# Minibinder variants against the transcriptional regulator YwoH

YwoH is a helix-turn-helix transcriptional regulator from Bacillales. The site considered here is mostly helical and mixes basic side chains with hydrophobic patches.

Target sequence: MEDHRTFFHKYFLLYRPFVSELNRILADYELHNAQWSIMYYLDMYQCSFSLVELSKHLYVEKPTITRTVMTLLRLGYVEQIPVSDKREKRIQLSEKGKEVASKIRLLLDEYEKSIMEGVSPEEQNLVIQVMDQVRNKIIEKR

Starting binder, 92 residues in three helices: GMEEELAALGAKLQALMERLEKAEEEYEAVDEAGDDPELEEALEEEIASLVDQIFATMDEMYKLMNKMEEAGYDMSEYDKKYGGQAIEYMQR

Predicted complex (target, then binder):
Amino acid sequence: MEDHRTFFHKYFLLYRPFVSELNRILADYELHNAQWSIMYYLDMYQCSFSLVELSKHLYVEKPTITRTVMTLLRLGYVEQIPVSDKREKRIQLSEKGKEVASKIRLLLDEYEKSIMEGVSPEEQNLVIQVMDQVRNKIIEKR
Amino acid sequence: GMEEELAALGAKLQALMERLEKAEEEYEAVDEAGDDPELEEALEEEIASLVDQIFATMDEMYKLMNKMEEAGYDMSEYDKKYGGQAIEYMQR
Repeated sequence: MEDHRTFFHKYFLLYRPFVSELNRILADYELHNAQWSIMYYLDMYQCSFSLVELSKHLYVEKPTITRTVMTLLRLGYVEQIPVSDKREKRIQLSEKGKEVASKIRLLLDEYEKSIMEGVSPEEQNLVIQVMDQVRNKIIEKR
Repeated sequence: GMEEELAALGAKLQALMERLEKAEEEYEAVDEAGDDPELEEALEEEIASLVDQIFATMDEMYKLMNKMEEAGYDMSEYDKKYGGQAIEYMQR
């Protein structure tokens, strides 16, 4: 508990160089980390989501989801699904989006494996558990 | 110096975020009314352009901050002032 300030400072110190490299990889596909986060989520679950569902699951406000999805629609990486309630906008990866996500995932897997060299599976699992626990507490306090 | 350059990028980002917020408010009103599709499309294009500029500016800021850290600056103040700005905007 005395180290909570250092914990969150280390998060920002890690985030900045990681996001810089992520965006350099994504640039070849006209993407930034924000668009990739939505594509990654859609790719992970392989189904459609409404904009409200994405906002809730990603812990991101509706305007941010809307403007990010606008970009993905313009690029042809996502598509709107026809639904009976036309007030609901549901989206999923397009076929082109699935191909792009697959290519990006391969590049990221190579990069991520290289920077994780020397970190044991036990260390990785512990950090993952801590990150999940802290995230859940943040969401709980909303 | 790098400090002035970072401050200028922070000001540019703030101005872009304010313009984006205004464009989004206009877009929501036009979309809800549903009676001006040309204006709706123009606002969508403006929002897309502002988003591109915001991300380009954040990328420049992060690259400069990485460079300042490599040069031996104490980043605690700069991380506090500039480091979370992009994350907070994307979450709001």

At the start, binder helix 1 lies against target R67 and M70, helix 2 runs from M70 past H32 and A34 to R16, and helix 3 reaches from F12 and R16 to E61, T64 and R67. All structures and binding outcomes here come from computation, not measurement. Each mutant is compared with the baseline, the best design up to that point.

## L20Y

Predicted affinity decreases with L20Y. Binder L20 rests against target R67, and with tyrosine there the complex cannot be placed reliably. The ring may be too bulky for the spot. The baseline keeps leucine.

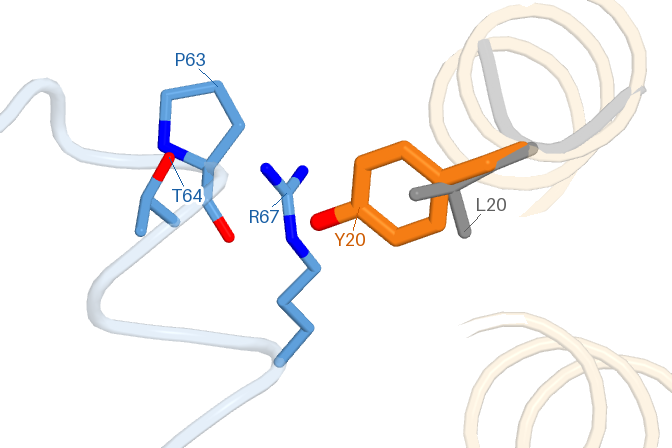
L20Y laid onto the earlier pose near target P63, T64 and R67, with the old side chain gray, the new one orange and target residues blue. Each close-up shows one of several predicted models, with close polar atoms joined by dashes; the text counts only contacts that most of the models share.

## E21Y + E44K

With E21Y + E44K, predicted affinity increases greatly. Binder position 21 goes from no stable contact to grazing target R67, position 44 loosens against target M70, and binder Q91 gains a backbone hydrogen bond to target T64. Removing two acids may ease repulsion within the very acidic binder, but neither edit can be credited alone. Both enter the baseline.

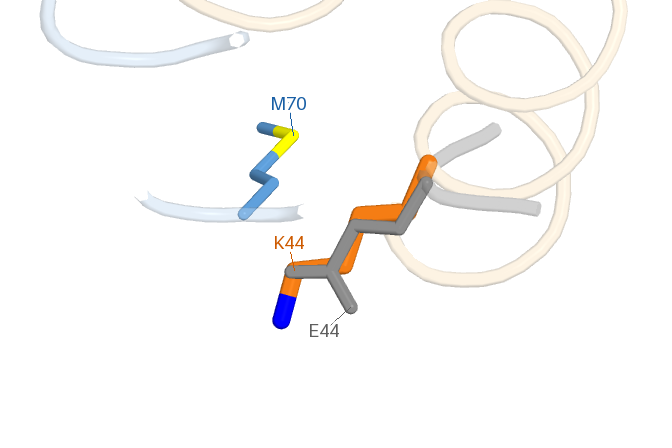
E44K beside target M70.

## Y21W + Y89A

Y21W + Y89A is computed to be unfavorable. Binder W21 loses the light touch on target R67, while A89 keeps the backbone hydrogen bond to that arginine but no longer packs against it. Reduced cover of R67 may outweigh a new contact between binder R92 and target E61. Neither edit is kept.

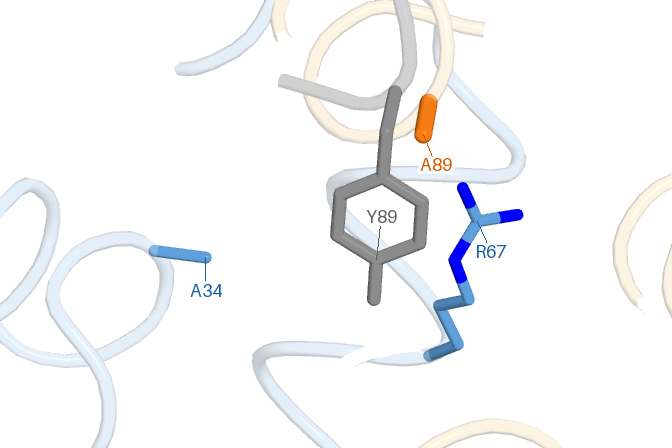
Y89A with target A34 and R67.

## E24D + N66D

Predicted affinity is lower for E24D + N66D. The shorter binder D24 retains the salt bridge to target R67 but shifts its packing to P63. Binder position 66 trades hydrogen bonds to target R16 and S20 for a salt bridge to R16. Binder V51 and F55 also lose contacts, which may explain the cost. The baseline stands.

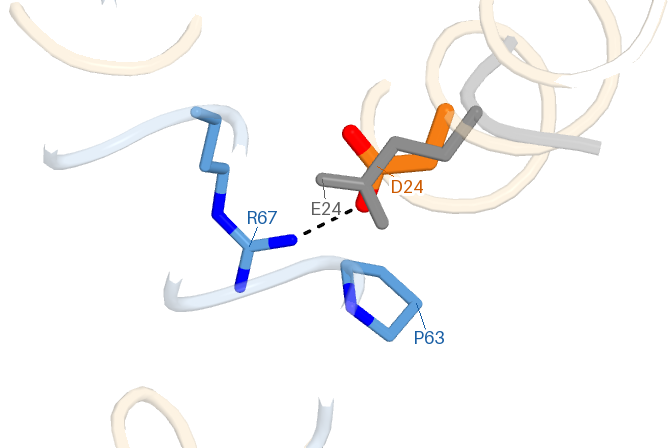
E24D with target P63 and R67.

## Y89N

For Y89N, predicted affinity decreases sharply. Binder Y89 holds target R67 through both packing and a backbone hydrogen bond, whereas the mutant has no dependable binding geometry. A small polar amide probably cannot stand in for the ring, and tyrosine stays.

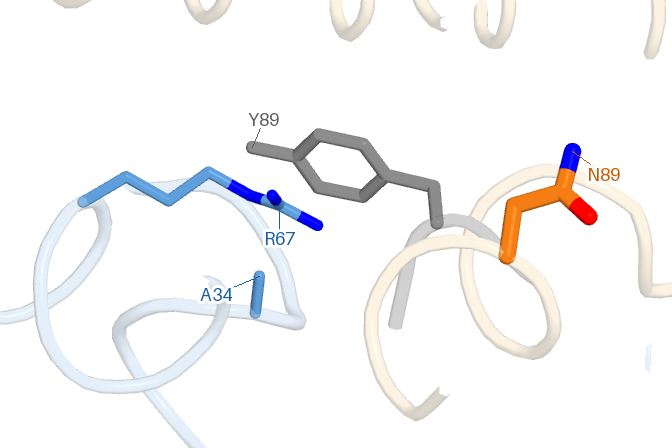
Y89N laid onto the earlier pose, with target A34 and R67.

## A48L

A48L is computed to be strongly favorable. Alanine at this helix 2 position makes no lasting contact, but leucine reaches target M70, T71 and R74, and binder D52 gains a salt bridge to R74. The longer side chain likely fills a gap against the methionine and the nonpolar parts of its neighbors. A48L joins the baseline.

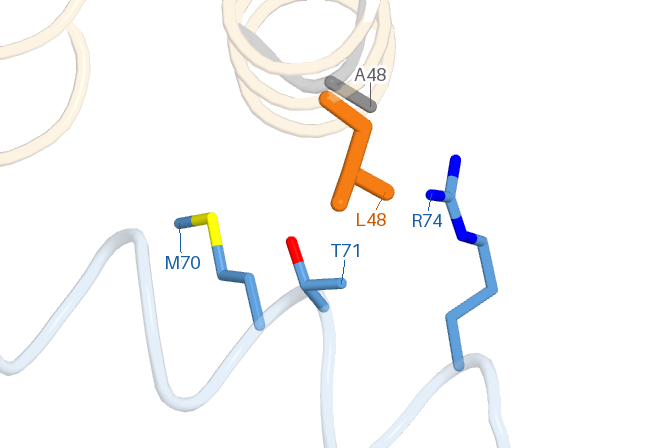
A48L with target M70, T71 and R74.

## L48Y

Predicted affinity is much lower with L48Y. Tyrosine meets the same target residues as leucine, yet binder D31 loses its salt bridge to target K89 and binder V51 leaves target R67. The patch seems to suit a medium aliphatic group, with a ring pushing nearby contacts apart. Leucine is retained.

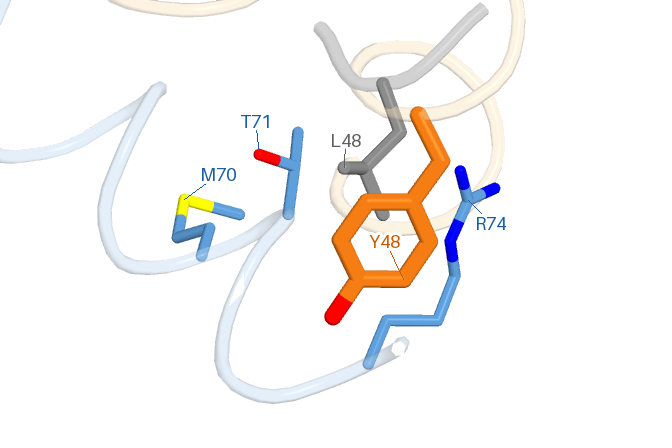
L48Y with target M70, T71 and R74.

## E32N + K44Q

E32N + K44Q leaves predicted affinity essentially unchanged. Binder position 32 has no stable target contact either way, and Q44 lies on target M70 as lysine does, suggesting that this contact needs no charge. Binder Y27 gains a hydrogen bond to target K89 without evident benefit. The edits are not carried forward.

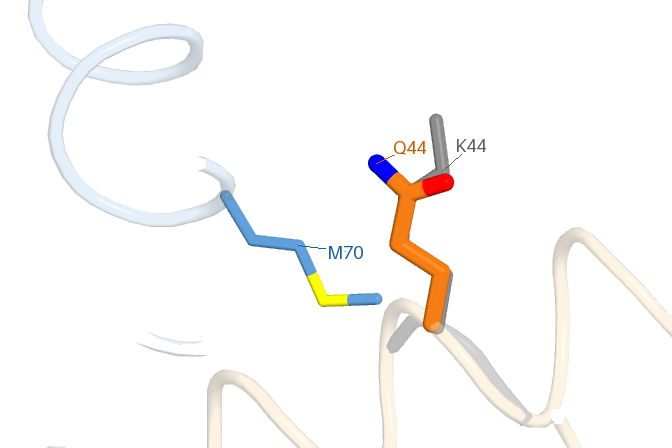
K44Q beside target M70.

## Y62K

With Y62K, predicted affinity decreases steeply. Binder Y62 covers target R16 and V19, while lysine instead hydrogen-bonds to target S20. Binder F55, D59 and M65 each lose a contact, although binder E28 gains a salt bridge to target K62. Replacing a broad ring with a positive charge near an arginine plausibly unsettles helix 2. The edit is dropped.

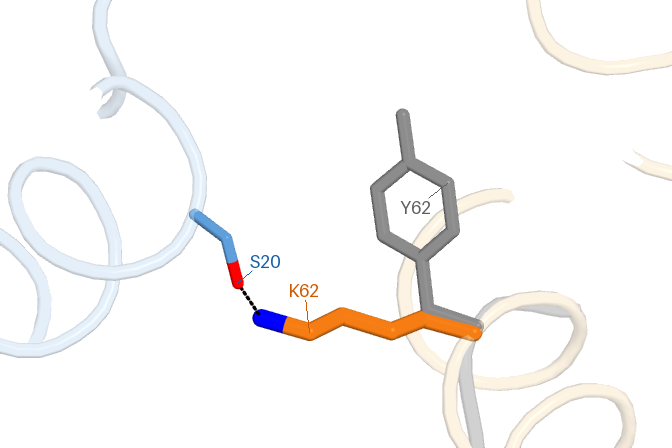
Y62K with target S20, the old binder laid onto the new pose.

## N66D

Alone, N66D is computed to be about neutral. A hydrogen bond to target R16 becomes salt bridges to target R16 and R24, whose benefit may be offset by the cost of desolvating a charge. This points to E24D as the liability in the earlier pair, though the baseline has since changed. N66 remains.

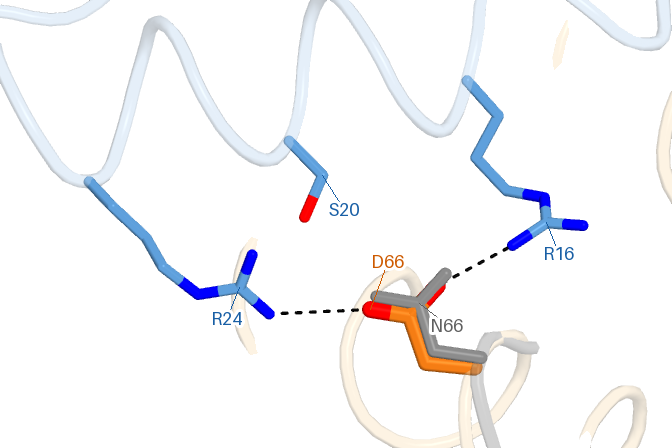
N66D with target R16, S20 and R24.

## N66D + D79I

Predicted affinity is lower for N66D + D79I. Binder D79 touches target F12 and L13 and forms a salt bridge with R16, whereas isoleucine only leans on R16. Binder D66 has no steady partner here, and Y62 and M65 also lose that arginine. Since N66D alone is neutral, removing the acid at 79 is the likely cause. The pair is set aside.

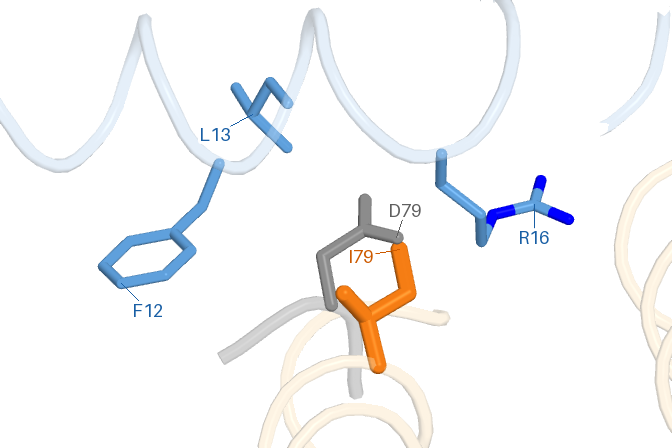
D79I with target F12, L13 and R16.

## D59L + E69R

D59L + E69R is computed to be highly unfavorable. Binder D59 gives up its hydrogen bond to target H32, E69 its salt bridge to target R16, and neither replacement finds a stable partner. Packing by binder L48 and F55 also thins. Either lost polar contact could be responsible, as could repulsion between the arginines. The baseline is unchanged.

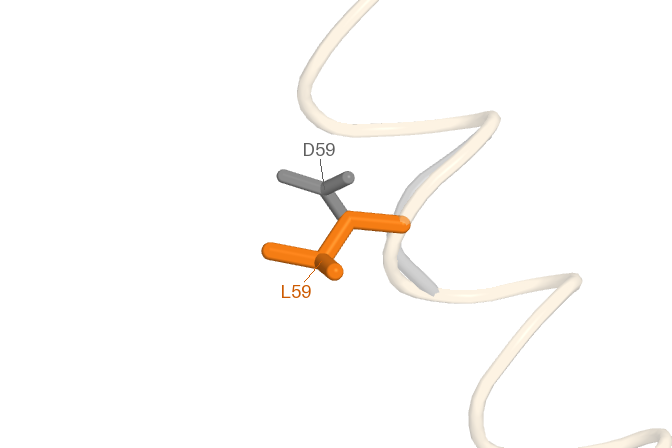
D59L, the old binder laid onto the new pose, with no target residue near enough to draw.

## V51L + K80F

For V51L + K80F, predicted affinity is far lower. Binder L51 still meets target R67, and F80 sits more fully on target F12 than lysine does. However, binder L48, F55 and Q91 lose contacts with target T71, A34 and T64, respectively. Extra bulk at either position may prop the interface open. Neither edit is adopted.

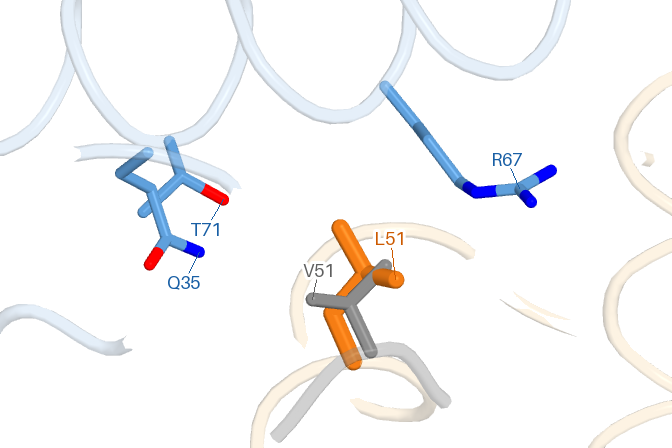
V51L with target Q35, R67 and T71.

## L20Q + I87K

Predicted affinity decreases with L20Q + I87K. Binder Q20 stays against target R67, but K87 loses the contacts isoleucine makes with target Y11 and F12, and binder K44 and F55 shed some packing. A charged group probably suits that aromatic patch poorly, though the two edits are not separated. The baseline holds.

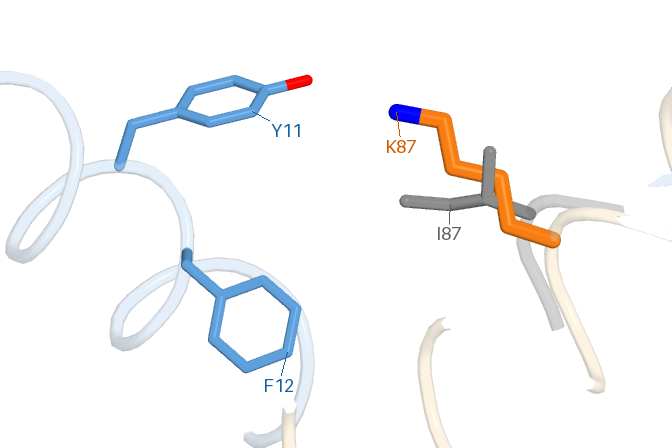
I87K with target Y11 and F12.

## Y89Q

Y89Q is computed to be very unfavorable. Glutamine only brushes target R67, binder M90 leaves target A34, and binder Q91 loses its backbone pairing with target E61. Together with the other edits at 89, this suggests that the ring helps seat the end of helix 3. Y89 is kept.

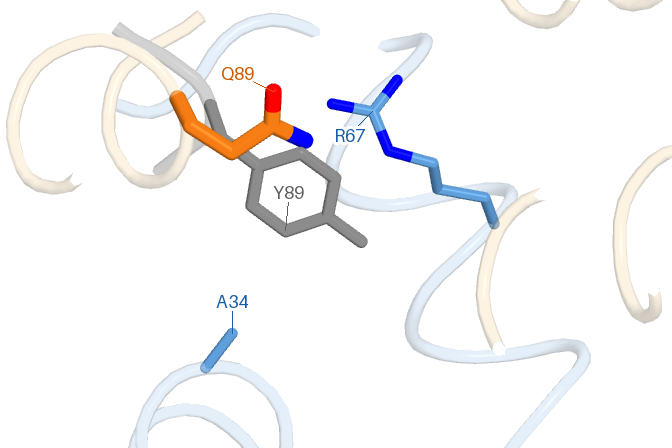
Y89Q with target A34 and R67.

## M65Q

With M65Q, predicted affinity is lower. Binder M65 lies against target R16, which the similarly sized glutamine hardly contacts. A nonpolar side chain likely fits better along the arginine's aliphatic stem. Methionine stays.

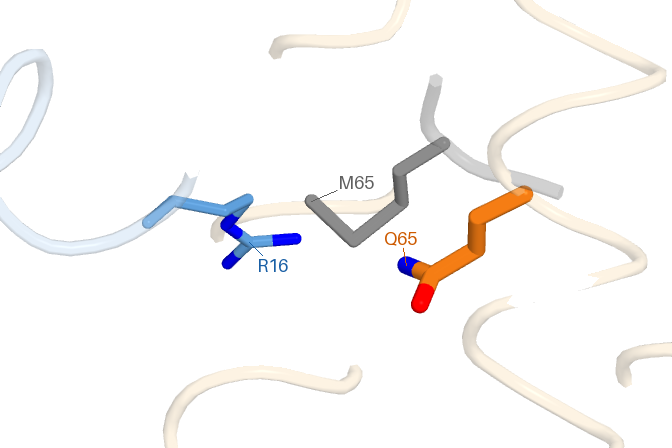
M65Q beside target R16.

## The resulting design and what YwoH wants

The best design is E21Y + E44K + A48L, with a confidently modelled interface and far higher predicted affinity than the start.

Final sequence: GMEEELAALGAKLQALMERLYKAEEEYEAVDEAGDDPELEEALKEEILSLVDQIFATMDEMYKLMNKMEEAGYDMSEYDKKYGGQAIEYMQR

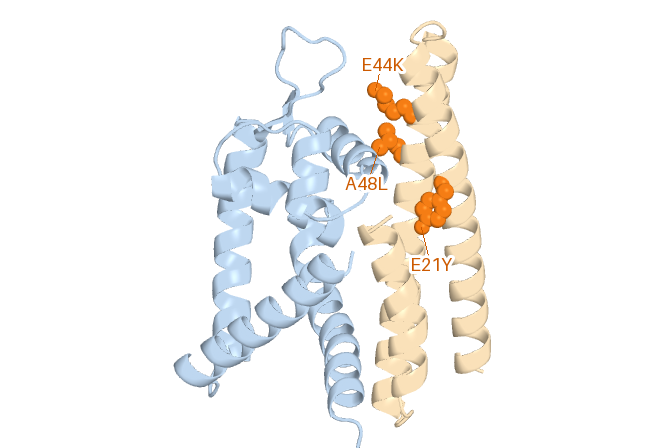
The whole final complex, target pale blue and binder pale orange, with side chains that differ from the start as orange spheres.

The predictions favor surrounding two target arginines with both acids and packing groups. Target R16 takes salt bridges from binder E69 and D79, with aromatic Y62 and nonpolar M65 alongside. Target R67 pairs with binder E24 and is flanked by L20, V51 and the ring of Y89.

They also favor leucine at binder 48 against target M70, T71 and R74, with binder D52 bridging to R74. Hydrophobic binder I87 covers target Y11 and F12, while binder F55 and D59 supply a ring and a hydrogen bond at target H32. Binder positions 32, 44 and 66 appear to tolerate the polar alternatives tried against the later baseline.

The models argue against tyrosine at binder 20 or 48, lysine or amides in place of the packing residues at 62, 65 and 89, and loss of the acid at 79. Less certainly, because the edits come in pairs, they disfavor shortening E24, replacing the acids at 59 and 69, adding bulk at 51 and 80, and placing a charge at 87.